Student: The target is a DUF3572 domain-containing protein from Bauldia: MHRRDSSKPAKILDREAAEAVAVAALSFLVSRPEDLSRFFALTGLAIDMIRQTATEPGFLGGVLDFYLGDDRLLTDFAADAGMPPENVAVARHMLDPHGWQA

The starting binder is a nanobody, numbered sequentially along its chain: QVQLQESGGGLVQPGGSLRLSCAASGFTIYDNAMYWVRQAPEKGLEWVSTILPRSDTAYYKESVKGRFTVSRDNAKNTLYLQMNSLKPEDAAQYYCATVEWSGGFRRRPYRGQGTQVTVSS

Predicted complex (target, then binder):
Amino acid sequence: MHRRDSSKPAKILDREAAEAVAVAALSFLVSRPEDLSRFFALTGLAIDMIRQTATEPGFLGGVLDFYLGDDRLLTDFAADAGMPPENVAVARHMLDPHGWQA
Amino acid sequence: QVQLQESGGGLVQPGGSLRLSCAASGFTIYDNAMYWVRQAPEKGLEWVSTILPRSDTAYYKESVKGRFTVSRDNAKNTLYLQMNSLKPEDAAQYYCATVEWSGGFRRRPYRGQGTQVTVSS
Repeated sequence: MHRRDSSKPAKILDREAAEAVAVAALSFLVSRPEDLSRFFALTGLAIDMIRQTATEPGFLGGVLDFYLGDDRLLTDFAADAGMPPENVAVARHMLDPHGWQA
Repeated sequence: QVQLQESGGGLVQPGGSLRLSCAASGFTIYDNAMYWVRQAPEKGLEWVSTILPRSDTAYYKESVKGRFTVSRDNAKNTLYLQMNSLKPEDAAQYYCATVEWSGGFRRRPYRGQGTQVTVSS
């Protein structure tokens, strides 16, 4: 099919889509032992605490903040997920707007 | 203590340019993700751009791509936002921001007082 741009979807990340990005980022992170170890060292979490904290309002935003602090990890995730890296920044804002409304 | 101070806002005509500055103290801009966000009257905060730590890699809201450029001067510990081809919809209070990790998932958000950009009609 050689159709060009005639019906490009208007993609505005909503909260549900932002949560999906963060869940995908978490899944990718757990497949990366060295990066996951850095995440645990930074956050003080252990693997058994992730299940308890995964439903916390700030958890998914924190996962995305971890990615936004690591250019290589972010680039690797975006490539693996087939998405533009900027979607991570947009998703982070959608999940934790309170971080900027202080 | 982390502090951020924005400056460089003002009144500009449509199509004009401004450069915003964000002087930082208490941390090193180069080592932290930095953000530009903005708020227009009666609207929520809107993400504008992010620049990643230890790199020149930056990302922009779609509506400002090609018009806005974020950069750092590490010697002055200062973040910049070059805004070209300004439109009335760009009028807002602009803030630079960062997040500091404080243990667990606790992240302390910081932003400055903001600087006003007004685009005349």

All structures and outcomes here are computed predictions, and none comes from a binding experiment.

The first step is V99E in the binder's CDR3. What does it do?

Tutor: V99 rests against the target's W100. With glutamate there, the design ranks worse than the start, which remains the baseline. No reliable pose emerges, but a charge is probably a poor neighbor for that large aromatic ring.

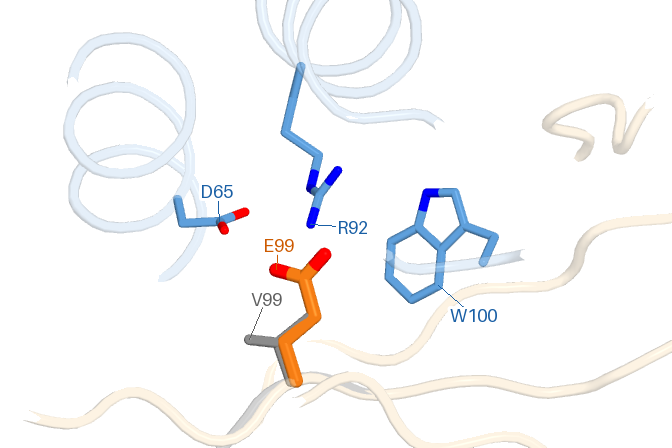
V99E overlaid on the baseline pose, with the old side chain gray, the new one orange, and target residues D65, R92 and W100 blue. Each close-up shows one of several predicted models, with close polar atoms joined by dashes; the text goes by what most predictions agree on, which may be fewer bonds.

Student: What about Y35I in CDR1 together with T98Y in CDR3?

Tutor: Y35 also lies against target W100, while T98 only grazes it. The pair ranks worse, and its placement is uncertain. Losing one ring or adding the other could disturb the fit, and this step cannot separate the two.

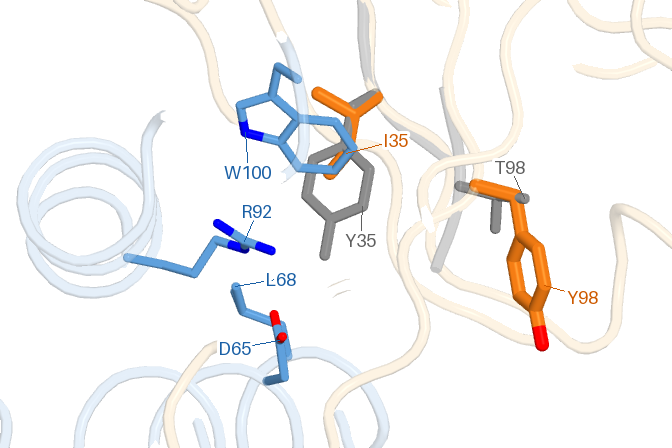
Y35I and T98Y overlaid on the baseline pose, near target D65, L68, R92 and W100.

Student: How does L52W in CDR2 fare?

Tutor: L52 nestles among target L68, D71 and L74. The predicted effect is negative. There is no dependable pose to inspect, though tryptophan may be too bulky for a helical surface that accommodates leucine.

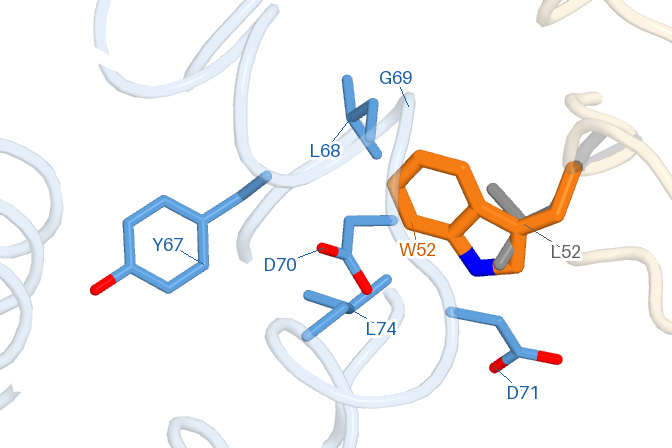
L52W overlaid on the baseline pose, near target L68, G69, D71 and L74.

Student: And the single swap Y35K?

Tutor: This replaces the ring beside target W100 with a flexible, charged chain. It ranks worse, with no trustworthy arrangement of the complex. Lysine likely cannot supply the broad, flat contact that tyrosine offers.

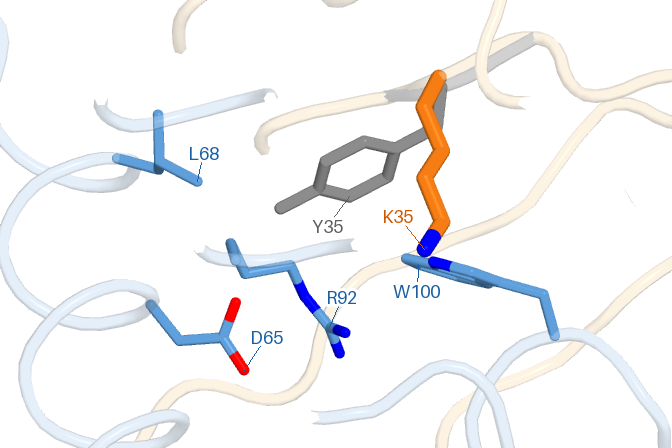
Y35K overlaid on the baseline pose, near target D65, L68, R92 and W100.

Student: What happens with R107G in CDR3?

Tutor: R107 forms salt bridges with target D65 and D96, hydrogen-bonds to the backbone of G58 and lies over G62, though it also sits near the target's positive R92. The swap has a negative predicted effect and leaves the pose unresolved. Glycine gives up all those side-chain interactions and may loosen the loop, which apparently outweighs any relief from repulsion.

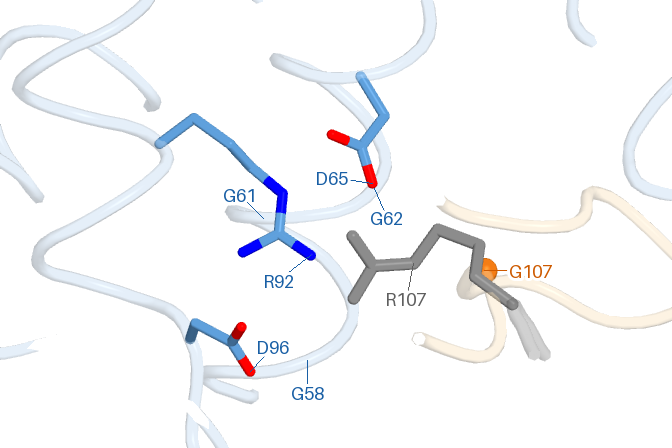
R107G with target G58, G62, D65, R92 and D96.

Student: Suppose CDR2 takes both T57R and Y59I.

Tutor: T57 hydrogen-bonds to target D71, and Y59 contacts target L74, P85 and E86. This design ranks far better and becomes the baseline. R57 makes a salt bridge with D71 and a hydrogen bond to target T75, while I59 keeps the P85 and E86 contacts. Elsewhere, binder W47 gains contact with E86, and binder F105 loses target T43. Arginine's reach and charge plausibly suit the acidic D71, but neither swap is tested alone, so the credit belongs to the pair.

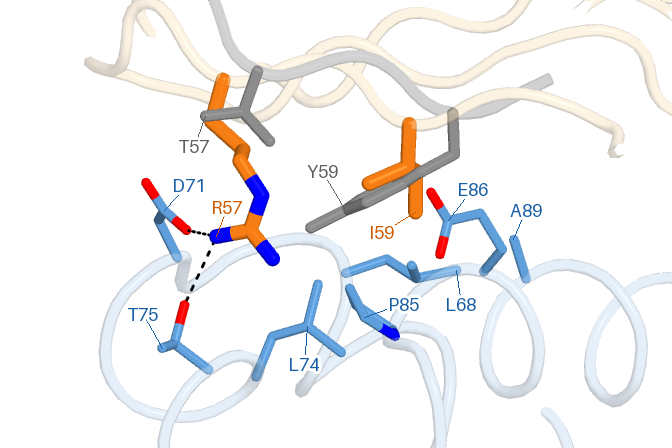
T57R and Y59I with target D71, L74, T75, P85 and E86.

Student: With those carried forward, what does G103R in CDR3 do?

Tutor: G103 only brushes target T43. The variant ranks far worse. The arginine merely skims target A41, T43 and G44. Binder F105 trades target E56 and G58 for F39 and T43, and binder V37 loses target W100. These contacts do not clearly explain so large a drop, although the loop may need glycine's flexibility here.

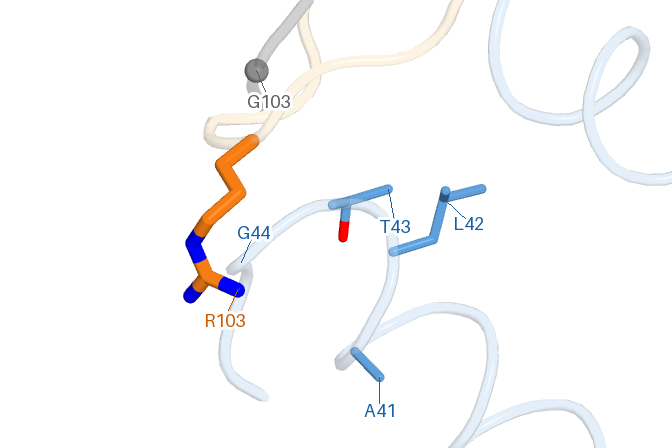
G103R with target A41, L42, T43 and G44.

Student: And R106F, in the same loop?

Tutor: R106 has no lasting contact with the target. Replacing it ranks worse. Phenylalanine finds no partner either, but its neighbors shift. Binder F105 gains target T43 and L45 while losing E56, binder W101 loses target G62, and binder G104 loses its backbone hydrogen bond to T43. The cost may therefore come indirectly, through the shape of the loop.

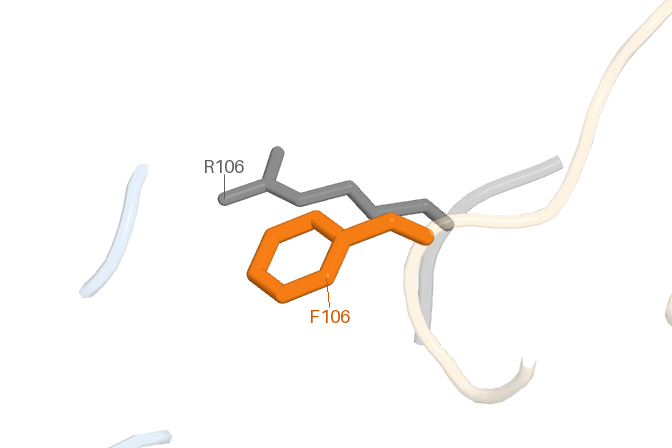
R106F, with no target residue near enough to be drawn.

Student: What comes of G104A?

Tutor: G104 in CDR3 shares a backbone hydrogen bond with target T43. The predicted effect is positive, so A104 joins the baseline. Its backbone now pairs with target G44, while binder F105 takes up a backbone bond with T43 and settles against target F39 and T43, leaving E56 and G58. Alanine may steady a useful loop shape. The F105 shift alone is unlikely to explain the gain, since it also appears with G103R.

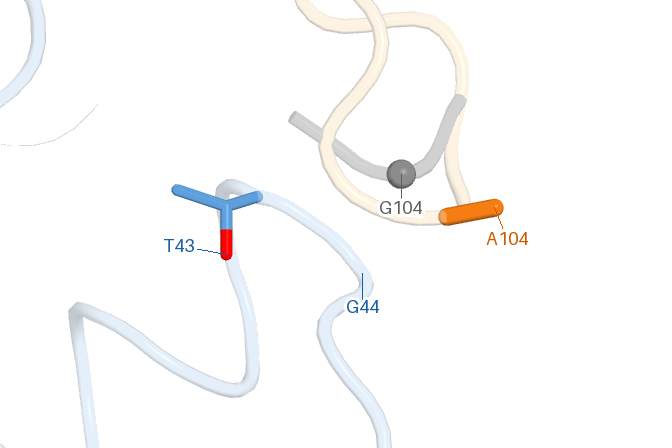
G104A with target T43 and G44.

Student: How about Y35W?

Tutor: The tyrosine against target W100 gives way to a larger aromatic. The result ranks far worse, and the binder cannot be placed with confidence. Being aromatic seems insufficient, so tyrosine's size or its hydroxyl may matter too.

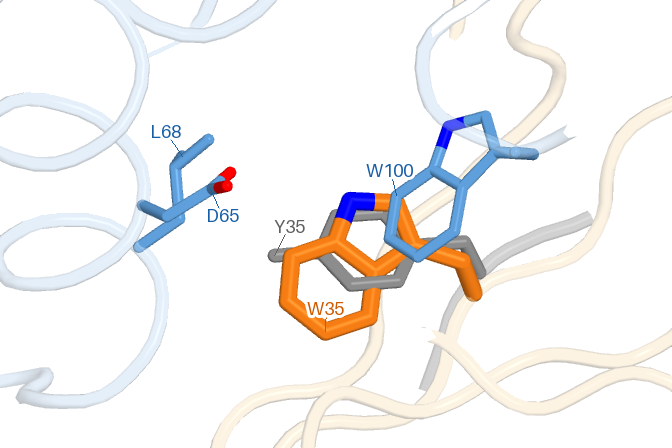
Y35W with target D65, L68 and W100.

Student: What if Y35I is paired with T98M?

Tutor: Y35 leans on target W100, which T98 touches only lightly. The predicted effect is strongly negative, without a credible pose. Loss of the tyrosine is the likelier cause given the single swaps there, though methionine could contribute.

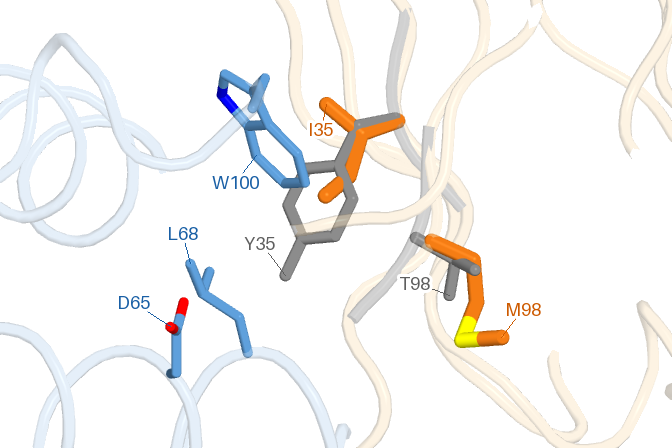
Y35I and T98M overlaid on the baseline pose, near target D65, L68 and W100.

Student: What does P109K in CDR3 change?

Tutor: P109 sits against G99 and W100 in the target's C-terminal tail. Lysine ranks better and is carried into the baseline. It keeps both contacts, forms a salt bridge with target D96 and hydrogen-bonds to the backbone of H98, while its own backbone pairs with that of Q101. Binder R111 gains a backbone bond to target Q101 and contact with A102, and binder V99 reaches target D65, though binder V37 loses W100.

Unlike proline, lysine has a backbone NH to donate, and it also brings a charge. Both probably help secure the tail, despite the nearby positive charge of target R92.

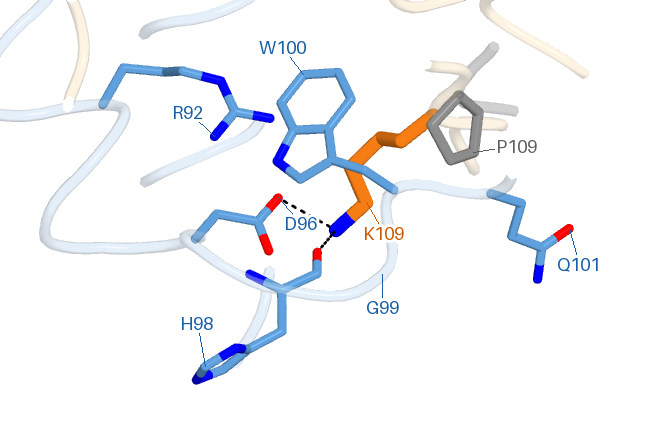
P109K with target R92, D96, H98, G99, W100 and Q101.

Student: And I29L in CDR1 with S55T in CDR2?

Tutor: I29 makes no consistent contact, while S55 touches and hydrogen-bonds to target D71. The ranking is essentially unchanged, so the baseline stays. L29 remains out of contact, T55 touches D71 without the hydrogen bond, and binder R57 loses its close packing against D71. The serine's bond may be dispensable, perhaps because the R57 salt bridge persists.

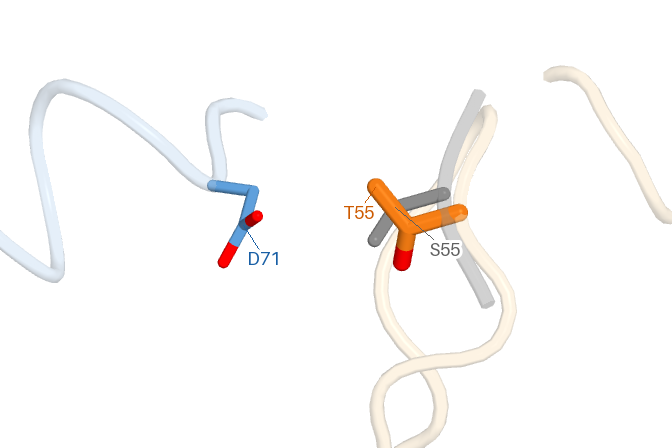
S55T with target D71.

Student: How do T98Y and K109V do together?

Tutor: T98 is at the fringe of target W100, and K109 holds target D96 and the tail's backbone. This combination ranks far worse. Y98 makes no stable contact, and V109 retains only W100. Binder V37 regains W100, but in CDR2, L52 loses target L68 and S55 loses target D71. The missing polar bonds of lysine are a plausible cause, although the bulky tyrosine may share the blame.

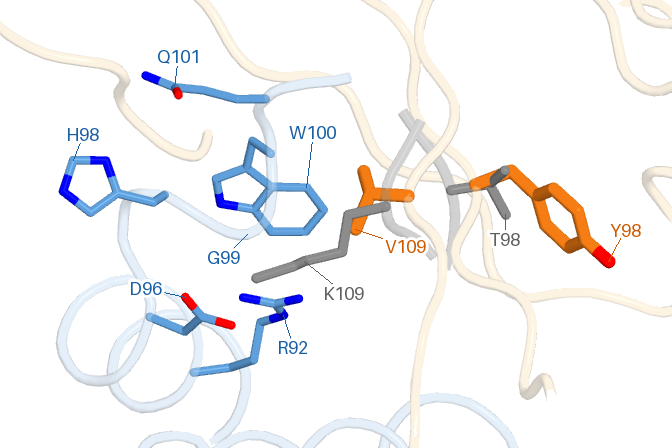
T98Y and K109V with target R92, D96, H98, G99, W100 and Q101.

Student: What about F105V with K109N?

Tutor: F105 fills a largely nonpolar patch formed by target F39, T43, L45, T53, F59 and G62, and K109 bridges to target D96. Here the predicted effect is large and negative. V105 has no sustained contact. N109 hydrogen-bonds to target R92 and the G99 backbone and still touches W100, but lacks the salt bridge, while binder R111 adds contact with target Q101. Valine is probably too short for the patch, though either swap could drive the drop.

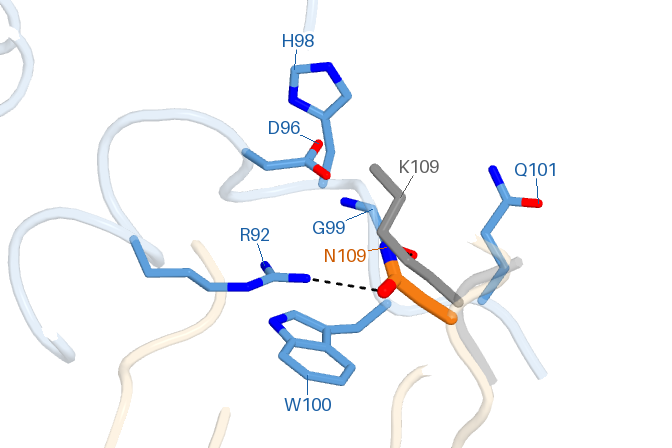
K109N with target R92, D96, H98, G99, W100 and Q101.

Student: What is the prediction for Y35V?

Tutor: In the current baseline, Y35 hydrogen-bonds to target D65 and lies against target L68 and W100. Valine ranks far worse and yields no convincing pose. A short, branched side chain presumably cannot span that site, and it has no hydroxyl to offer D65.

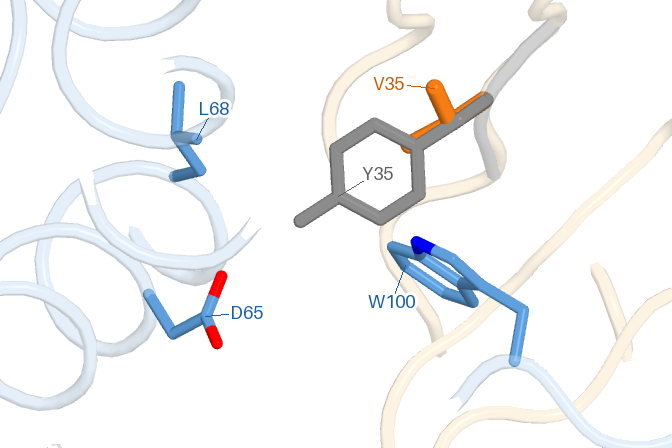
Y35V overlaid on the baseline pose, near target D65, L68 and W100.

Student: And R57L with I59N in CDR2?

Tutor: R57 bonds with target D71 and T75, while I59 rests on target P85 and E86. The pair ranks far worse, leaving the binder's position in doubt. Leucine cannot make arginine's polar bonds, and asparagine is likely a poorer partner for the proline ring, but their separate costs are unknown.

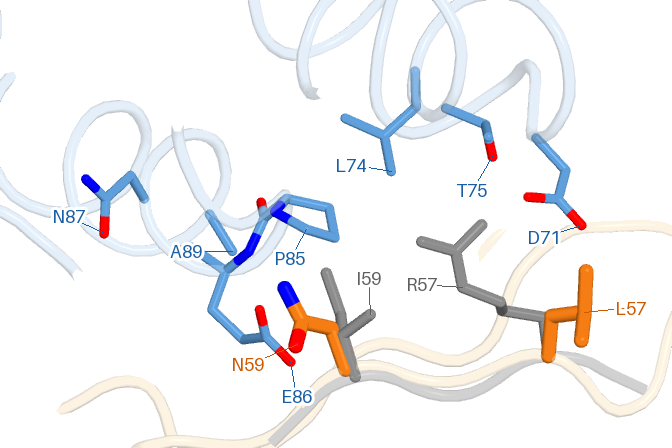
R57L and I59N overlaid on the baseline pose, near target D71, L74, T75, P85 and E86.

Student: Which design ranks best overall?

Tutor: The one carrying T57R, Y59I, G104A and P109K ranks far better than the start and has a confidently predicted interface. Its sequence is: QVQLQESGGGLVQPGGSLRLSCAASGFTIYDNAMYWVRQAPEKGLEWVSTILPRSDRAIYKESVKGRFTVSRDNAKNTLYLQMNSLKPEDAAQYYCATVEWSGAFRRRKYRGQGTQVTVSS

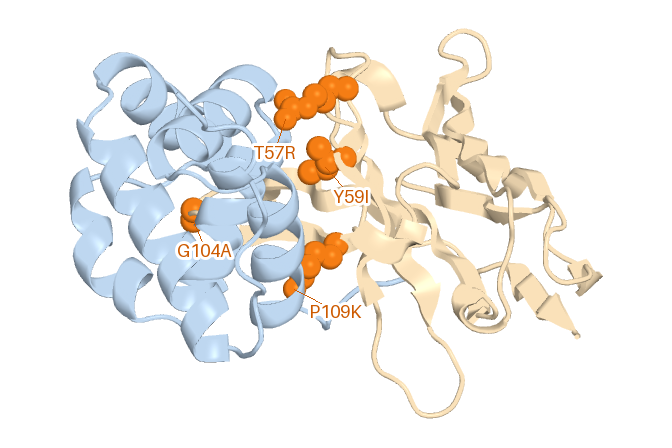
The whole final complex, with the target pale blue, the binder pale orange and the side chains that differ from the start as orange spheres.

Student: So what does this target want from a binder?

Tutor: The predictions favor long, positive side chains placed at the target's aspartates: binder R57 at D71, R107 at D65 and D96, and K109 at D96. They also favor well-fitted nonpolar contacts, with binder V99 on target W100, L52 against target L68 and L74, I59 on target P85, and F105 in the patch around target F39 and F59. The support for binder positions 57, 59 and 105 comes only from paired swaps.

At binder position 35, tyrosine is preferred over every replacement tried, probably because it combines a ring of suitable size with a hydroxyl. In CDR3, the predictions favor alanine at 104 and a backbone able to hydrogen-bond with the target around T43, G44 and Q101.

They disfavor a charge in place of binder Y35 or V99, extra bulk at 35, 52 or 103, and removal of the side chain at 107. Even a loop residue with no lasting target contact, such as binder R106, can be costly to change.